Designing a nanobody against a YlbF family regulator

The target was a YlbF family regulator from Chloroflexota, possibly a single domain of that protein.

Target sequence: MAHEVLDRAHLEAMLVRLVPGQTPEKALARLLLEEAQRRLIRYRKMDRDFRQKYQVPFETFRERMLEMALSFEEEQDYFDWEMAVTGIEEMLKAIEELGSFDLL

Starting nanobody, numbered sequentially rather than by an antibody scheme: QVQLVESGGGLVQAGGSLRLSCAASGSISNIVVMGWYRQAPGKQRELVATITSSGSTNYADSVKGRFTISRDNAKNTVYLQMNSLKPEDTAVYYCRHITLRGRLTKPYWGQGTQVTVSS

Folding the sequences together gives this model.
Amino acid sequence: MAHEVLDRAHLEAMLVRLVPGQTPEKALARLLLEEAQRRLIRYRKMDRDFRQKYQVPFETFRERMLEMALSFEEEQDYFDWEMAVTGIEEMLKAIEELGSFDLL
Amino acid sequence: QVQLVESGGGLVQAGGSLRLSCAASGSISNIVVMGWYRQAPGKQRELVATITSSGSTNYADSVKGRFTISRDNAKNTVYLQMNSLKPEDTAVYYCRHITLRGRLTKPYWGQGTQVTVSS
């Protein structure tokens, strides 16, 4: 029995089905844009929640981590917070890039 | 990829001592924090001790005064001297390094070494 192979034709058909009325390329770009926007919202919430929890800017908290002034819980929060801050930057860059494809 | 490798675990009677060491299996640079964690069966992994590149240390209350962390920066190796061991120190001990590249940190974990303290 041959396994169903995920190839370009199958992907393109699925893209058009999920985002009707678009070329497969625009459908993919729209889906990626929507995912990036959802992730941006989540990362911004995480950043906001950590700022509220610790009452300092991320860079101040980072300095504390590098000097080992954080408890174990705070150290675990640091990695989540760094991911959020980094993720905000990456999602904004992705959103800008994906928006440029809509004009083509 | 870089792996951390722990050694020095084993079986020891209560009141005894063990020395753990942890070395990287490949090239790893800019390690800013080295540390030891442990996990007993059915419990969450917990911090034991950390040491920064400047030599600042932090210890869990349960091990303070009994355990000593140290590092050899030339070898990128971290040690844990464990004295006055108790049965409640029984766990798998994991080493962890935090590296810095640009502004991003990255943790590396070892596979763990068993420490068993018999009463």

All structures and outcomes described here were computed predictions, and none was measured in a laboratory.

The first variant carried G102P in CDR3 and was a poorer predicted binder than the starting design. The binder's Gly102 had only grazed target Arg62, and with proline the complex could not be modelled with confidence. Proline restricts the backbone where glycine leaves it free, so it may have disturbed the loop, although no reliable structure was available to show this. The starting sequence remained the working design.

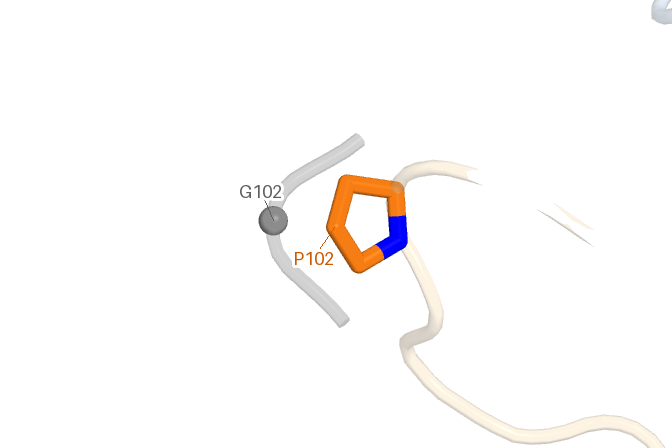
G102P is laid onto the earlier design's pose, with no target residue near enough to draw; close-ups show the old side chain in gray, the new one in orange and target residues in blue. Throughout, dashed lines are the polar contacts of just the one model drawn; only those that persist from model to model count as bonds in the text.

V33K, in CDR1, was expected to help greatly. The binder's Val33 had packed against target Met68. Lysine instead formed hydrogen bonds to the backbone of target Met65 and Met68 and a salt bridge with target Glu75. Its long, positively charged side chain probably suited a site offering both backbone oxygens and a carboxylate. Elsewhere, the binder's Arg96, Arg103 and Trp109 gained packing against target Glu75, Arg62 and Phe72, respectively, while its Thr52 lost packing against target Met68. This variant became the working design.

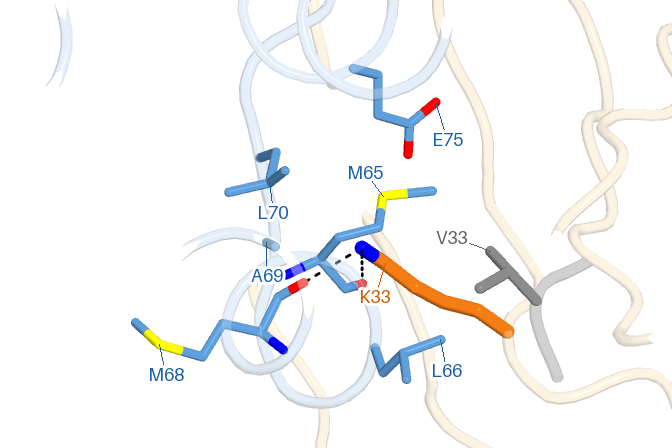
V33K is shown with target Met65, Leu66, Met68, Ala69, Leu70 and Glu75.

With I98M in CDR3, predicted binding was weaker than for the working design. Methionine packed against target Met65 and Phe79, just as isoleucine had. The binder's Thr105 gained contact with target Met65, while its Arg96 stopped packing against target Glu75. These small shifts did not clearly explain the result, though the stiffer, branched isoleucine may have fitted the hydrophobic patch better. Isoleucine was kept.

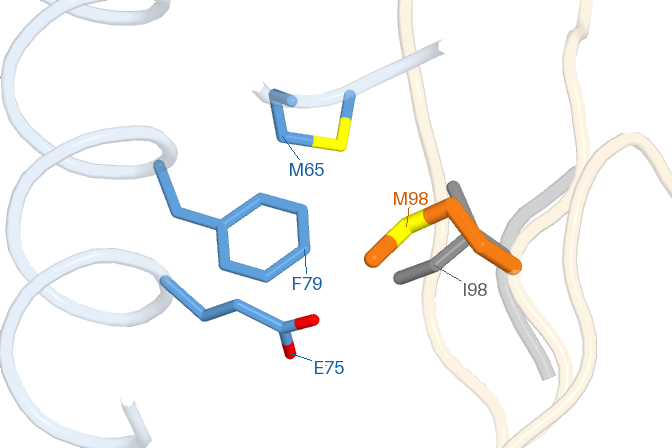
I98M is shown with target Met65, Glu75 and Phe79.

The variant T50P+T52H+P107Y scored far below the working design. In CDR2, Pro50 preserved the packing against target Ala69, and His52 made a hydrogen bond to the backbone of target Leu66, which threonine had only brushed. In CDR3, Tyr107 lay against target Phe79 as proline had. However, the binder's Asn58 lost its packing against target Ala69, and its Arg103 lost that against target Arg62. A proline in a strand may have strained the fold, but no single mutation could be blamed, and none was retained.

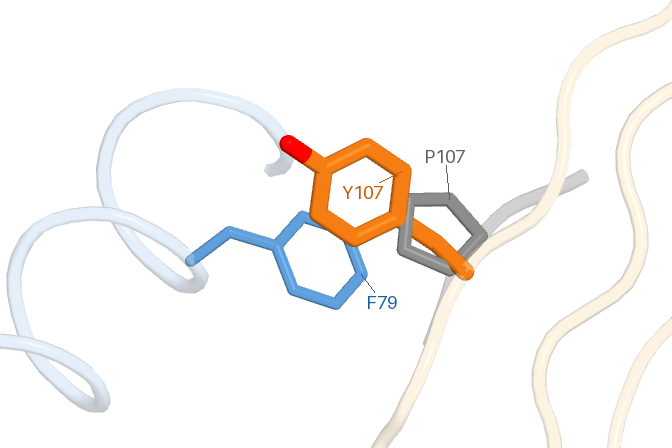
P107Y is shown with target Phe79.

R103L+K106R+P107K, all in CDR3, was expected to be a much weaker binder. The binder's Arg103 had formed a salt bridge with target Glu59 and packed against target Arg62, despite their like charges. Leucine kept only the backbone hydrogen bond to that arginine. Binder position 106 still skimmed target Phe79, and Lys107 packed against the ring in place of proline. New packing by the binder's Lys33 and Thr105 against target Met65, and by Thr105 against target Phe79, evidently did not compensate. The working design was unchanged.

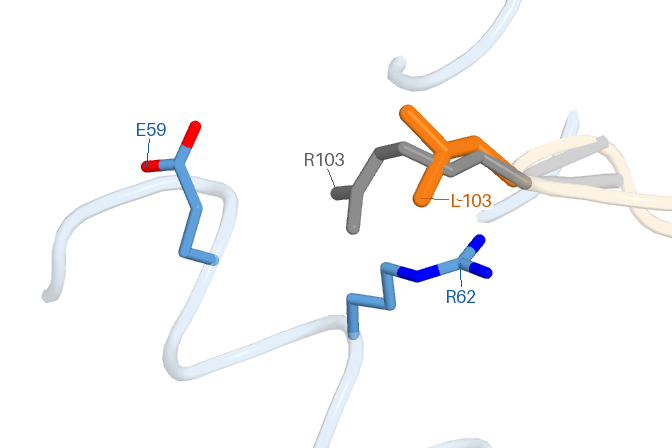
R103L is shown with target Glu59 and Arg62.

L104F, also in CDR3, was expected to hurt. Leucine had rested against target Glu82, whereas phenylalanine rested against target Thr86, farther along the same helix. The binder's neighboring Arg103 also stopped packing against target Arg62. The larger ring may have shifted this stretch of the loop, and leucine stayed.

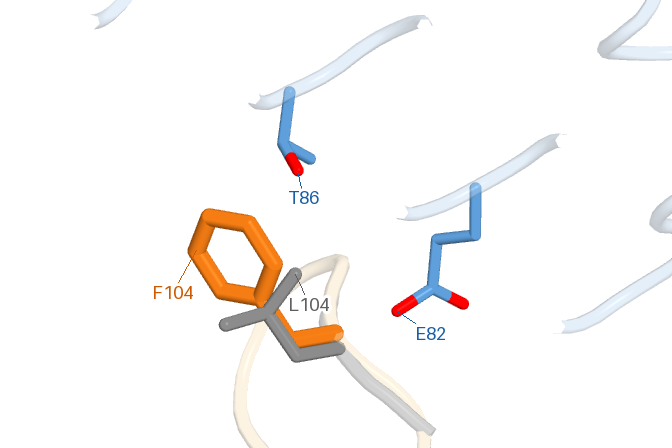
L104F is shown with target Glu82 and Thr86.

R96V, at the base of CDR3, gave a poorer predicted binder. The binder's Arg96 had both packed against target Glu75 and formed a salt bridge with it. Valine, short and uncharged, made no consistent contact with the target. Since this was the only mutation, losing the arginine's reach and charge was the likely cause. Arg96 was retained.

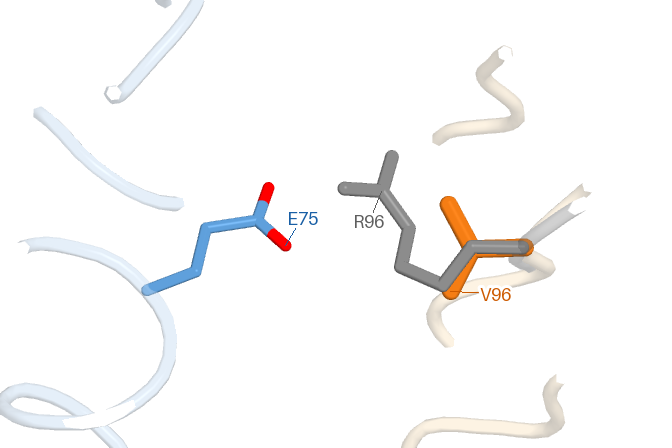
R96V is shown with target Glu75.

For K33F+I98V+L100W, predicted binding was far weaker, and no dependable pose emerged. Phenylalanine could not supply the hydrogen bonds and salt bridge made by the binder's Lys33. Valine shortened the side chain that had packed against target Met65 and Phe79, and tryptophan added bulk at a CDR3 position that had scarcely reached target Arg62. Losing the lysine was a plausible cause, given its earlier benefit, but the effects could not be separated. The variant was discarded.

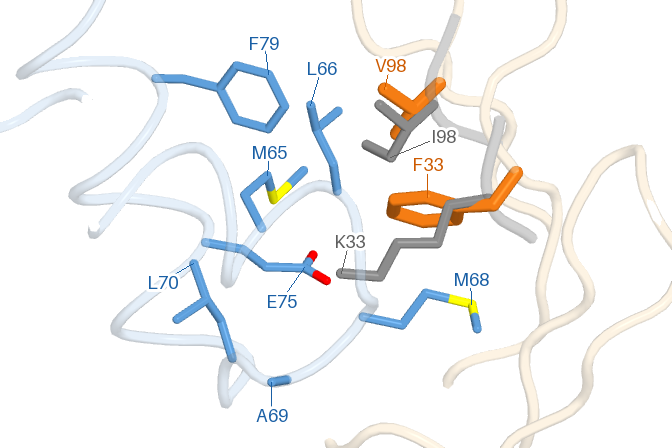
K33F and I98V are shown with target Met65, Met68, Glu75, Phe79 and nearby residues.

R103L on its own scored below the working design and was not kept. Leucine again preserved the backbone hydrogen bond to target Arg62 while losing the packing there and the salt bridge to target Glu59. The binder's Thr105 gained contact with target Met65. Relief from the neighboring positive charge apparently did not repay the lost side-chain contacts. The drop was smaller than with R103L+K106R+P107K, suggesting that one or both of the other mutations had added to that loss.

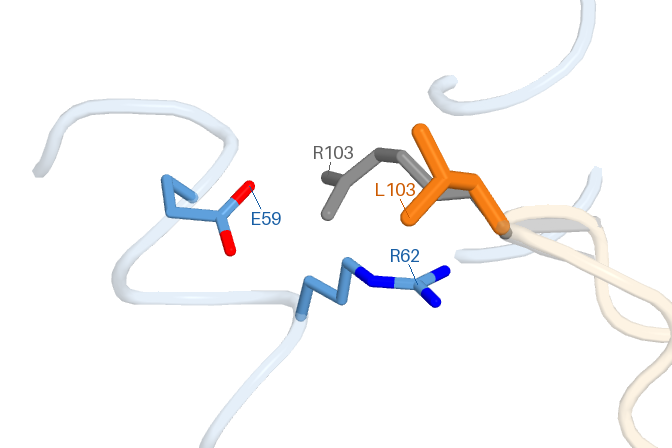
R103L is shown beside target Glu59 and Arg62.

R96Y+R103K+L104V was a much poorer predicted binder. The binder's Tyr96 still packed against target Glu75, but offered a neutral hydrogen bond in place of the salt bridge. Lys103, although positive, held only the backbone hydrogen bond to target Arg62, so charge alone did not reproduce arginine's contacts. The shorter Val104 made only glancing contact with target Arg62 and Glu82. The binder's Thr105 gained packing against target Met65, but the losses probably added up, and all three mutations were dropped.

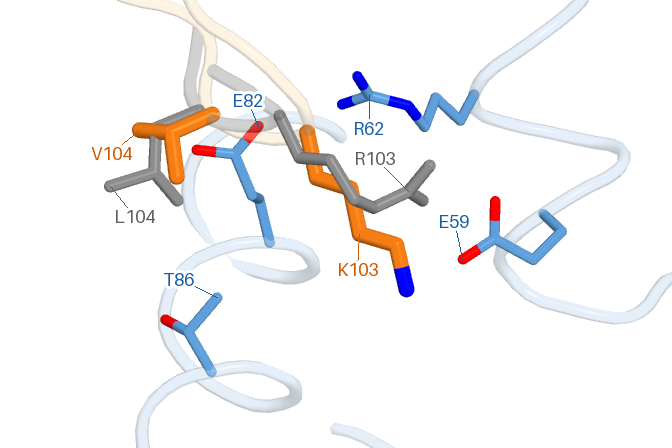
R103K and L104V are shown with target Glu59, Arg62, Glu82 and Thr86.

The combination T52G+R96W+R103E was expected to hurt severely. The nanobody adopted a different pose, in which its Trp96 packed against target Met65, Tyr78 and Phe79, with no salt bridge to target Glu75. Its Gly52 made no lasting contact, and its Glu103 kept only the backbone hydrogen bond to target Arg62. Both salt-bridging arginines were gone, which may have mattered more than the new hydrophobic packing, though the changed pose made attribution uncertain. The working design stood.

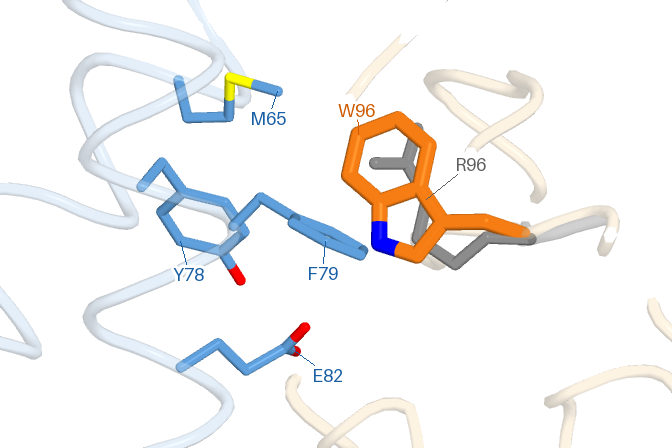
R96W is shown with target Met65, Tyr78, Phe79 and Glu82, with the old binder laid onto the new pose.

R96N+R103A+T105N scored far below the working design and was also set aside. It could not be placed reliably on the target. The mutations removed the arginines that had paired with target Glu75 and Glu59. They also replaced the binder's Thr105, which had packed against target Tyr78 and hydrogen-bonded to target Glu82 through both backbone and side chain. The short, neutral replacements presumably left CDR3 with too little to anchor it.

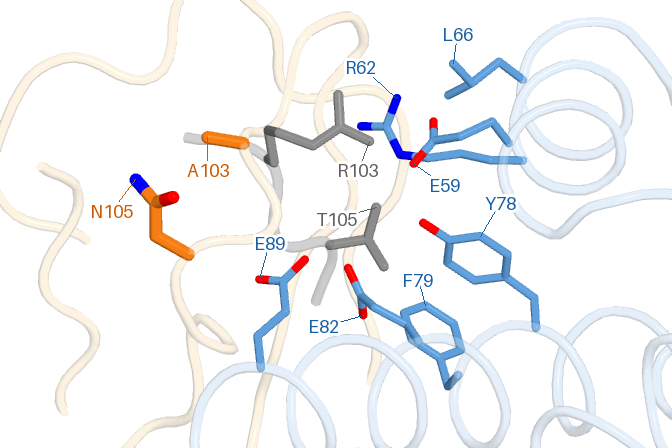
R103A and T105N are shown with target Glu59, Arg62, Tyr78, Glu82 and nearby residues.

With R96T+L104Y+T105F, the nanobody was expected to be a far weaker binder. Its position on the target was again uncertain, so new contacts could not be assigned. Threonine lacked the charge to pair with target Glu75, and two aromatic rings replaced the smaller side chains that had lain against target Glu82 and Tyr78. Lost charge, crowding or both may have contributed. None of the mutations was carried forward.

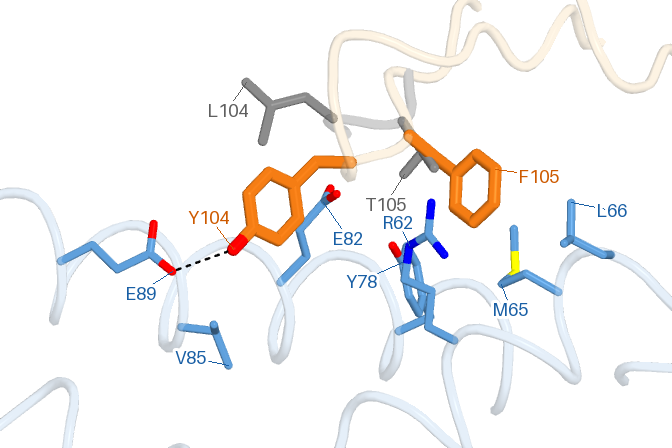
T105F and L104Y are shown with target Arg62, Leu66, Tyr78, Glu82 and nearby residues.

Predicted binding was also much weaker for L100S+T105I+P107I, which gave no trustworthy pose. The binder's Leu100 had been marginal to the interface, but its Thr105 had engaged target Tyr78 and Glu82, and its Pro107 had packed against target Phe79. Two isoleucines, branched close to the backbone, may have altered the loop's shape, particularly with the proline gone. The cause remained unresolved, and the working design was kept.

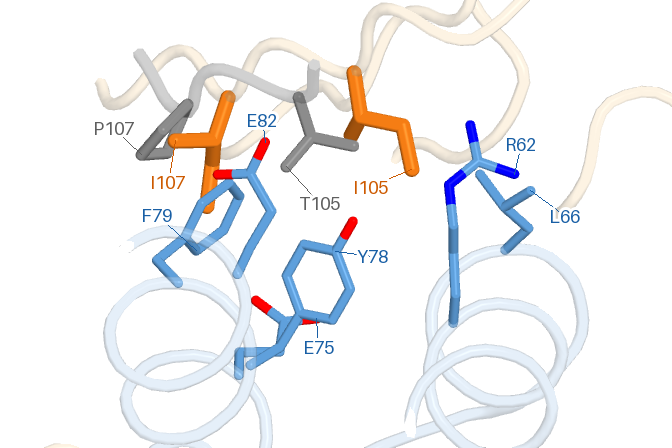
T105I and P107I are shown with target Tyr78, Phe79, Glu82 and nearby residues.

L104Y alone was a poorer predicted binder. Like phenylalanine before it, tyrosine packed against target Thr86 instead of target Glu82. The binder's Arg103 lost both its packing against target Arg62 and its close approach to that residue's charge. The similar behavior of the two rings suggested that an aromatic side chain here displaced its neighbor, and Leu104 was again retained.

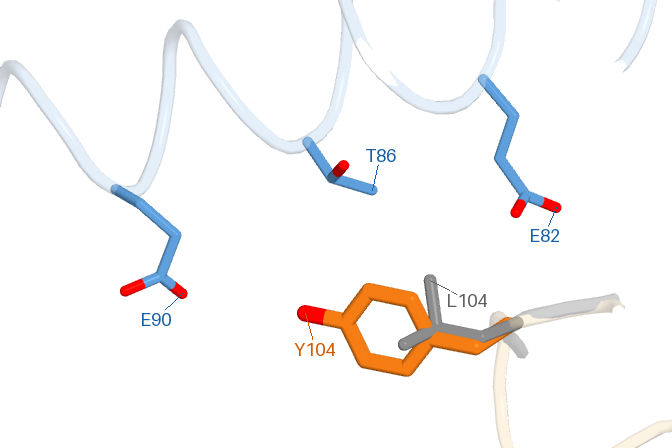
L104Y is shown with target Glu82, Thr86 and Glu90.

S53R+R103F+T105L scored above the working design and replaced it. The binder's Phe103 gave up the salt bridge to target Glu59, but packed against target Phe58, Arg62 and Thr86, kept the backbone hydrogen bond to Arg62, and removed the pairing of like charges. Its Leu105 lost the side-chain hydrogen bond to target Glu82 but kept the backbone one, and its packing spread from target Tyr78 to Leu66 and Phe79 as well. In CDR2, neither Ser53 nor Arg53 made steady contact, and the binder's Arg96 lost its packing against target Glu75 while keeping the salt bridge. Broader nonpolar packing probably outweighed the lost polar contacts, although none of these mutations was tested alone.

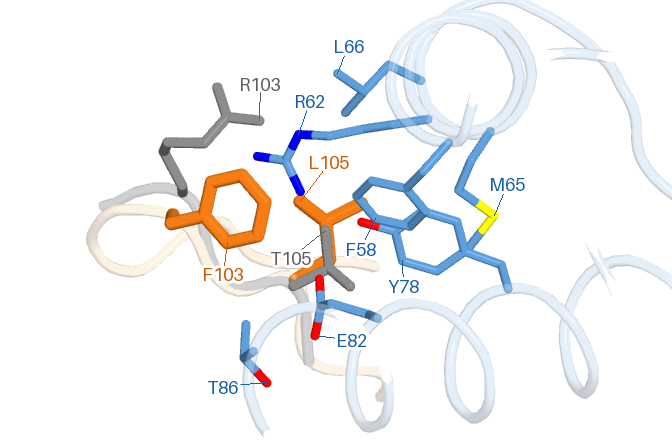
T105L and R103F are shown with target Phe58, Arg62, Leu66, Tyr78, Glu82, Thr86 and Met65.

The best design overall therefore carried V33K+S53R+R103F+T105L. It was expected to be a much stronger binder than the starting nanobody, and its interface was modelled with moderate confidence.

Final sequence: QVQLVESGGGLVQAGGSLRLSCAASGSISNIVKMGWYRQAPGKQRELVATITRSGSTNYADSVKGRFTISRDNAKNTVYLQMNSLKPEDTAVYYCRHITLRGFLLKPYWGQGTQVTVSS

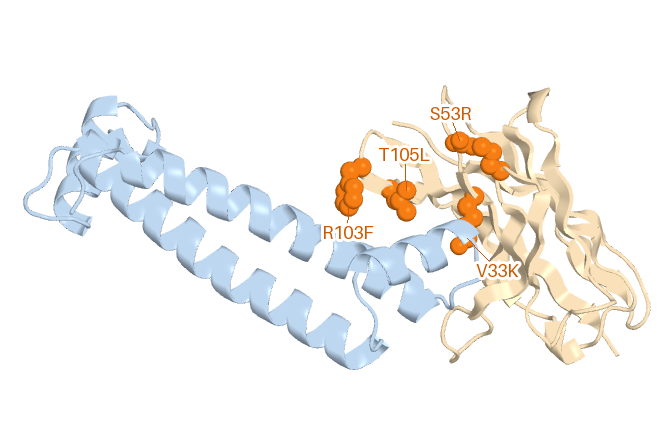
The final complex is shown with the target in pale blue, the binder in pale orange and the side chains that differ from the start as orange spheres.

For this target, the predictions favored long, positive side chains at binder positions 33 and 96. Lys33, the only mutation shown to help by itself, donated hydrogen bonds to the backbone of target Met65 and Met68, while Arg96 supplied the salt bridge to target Glu75 in the final model. The binder's framework supported them: Tyr37 hydrogen-bonded to target Glu75 and the Leu70 backbone, and joined Arg45 and Trp109 against target Phe72. The binder's Leu47 and Asn58 covered target Ala69.

Along the rest of CDR3, the predictions favored well-fitted nonpolar side chains. These were Ile98 against target Met65 and Phe79, Leu104 against target Glu82, and Pro107 against target Phe79. Phe103 and Leu105, supported only as part of a combination, extended the packing over target Phe58, Arg62, Leu66, Tyr78 and Thr86 while keeping backbone hydrogen bonds to target Arg62 and Glu82. The predictions disfavored proline at binder position 102, methionine at 98, aromatic rings at 104, removal of the charge at 96, and replacements at 103 that surrendered the salt bridge without adding packing.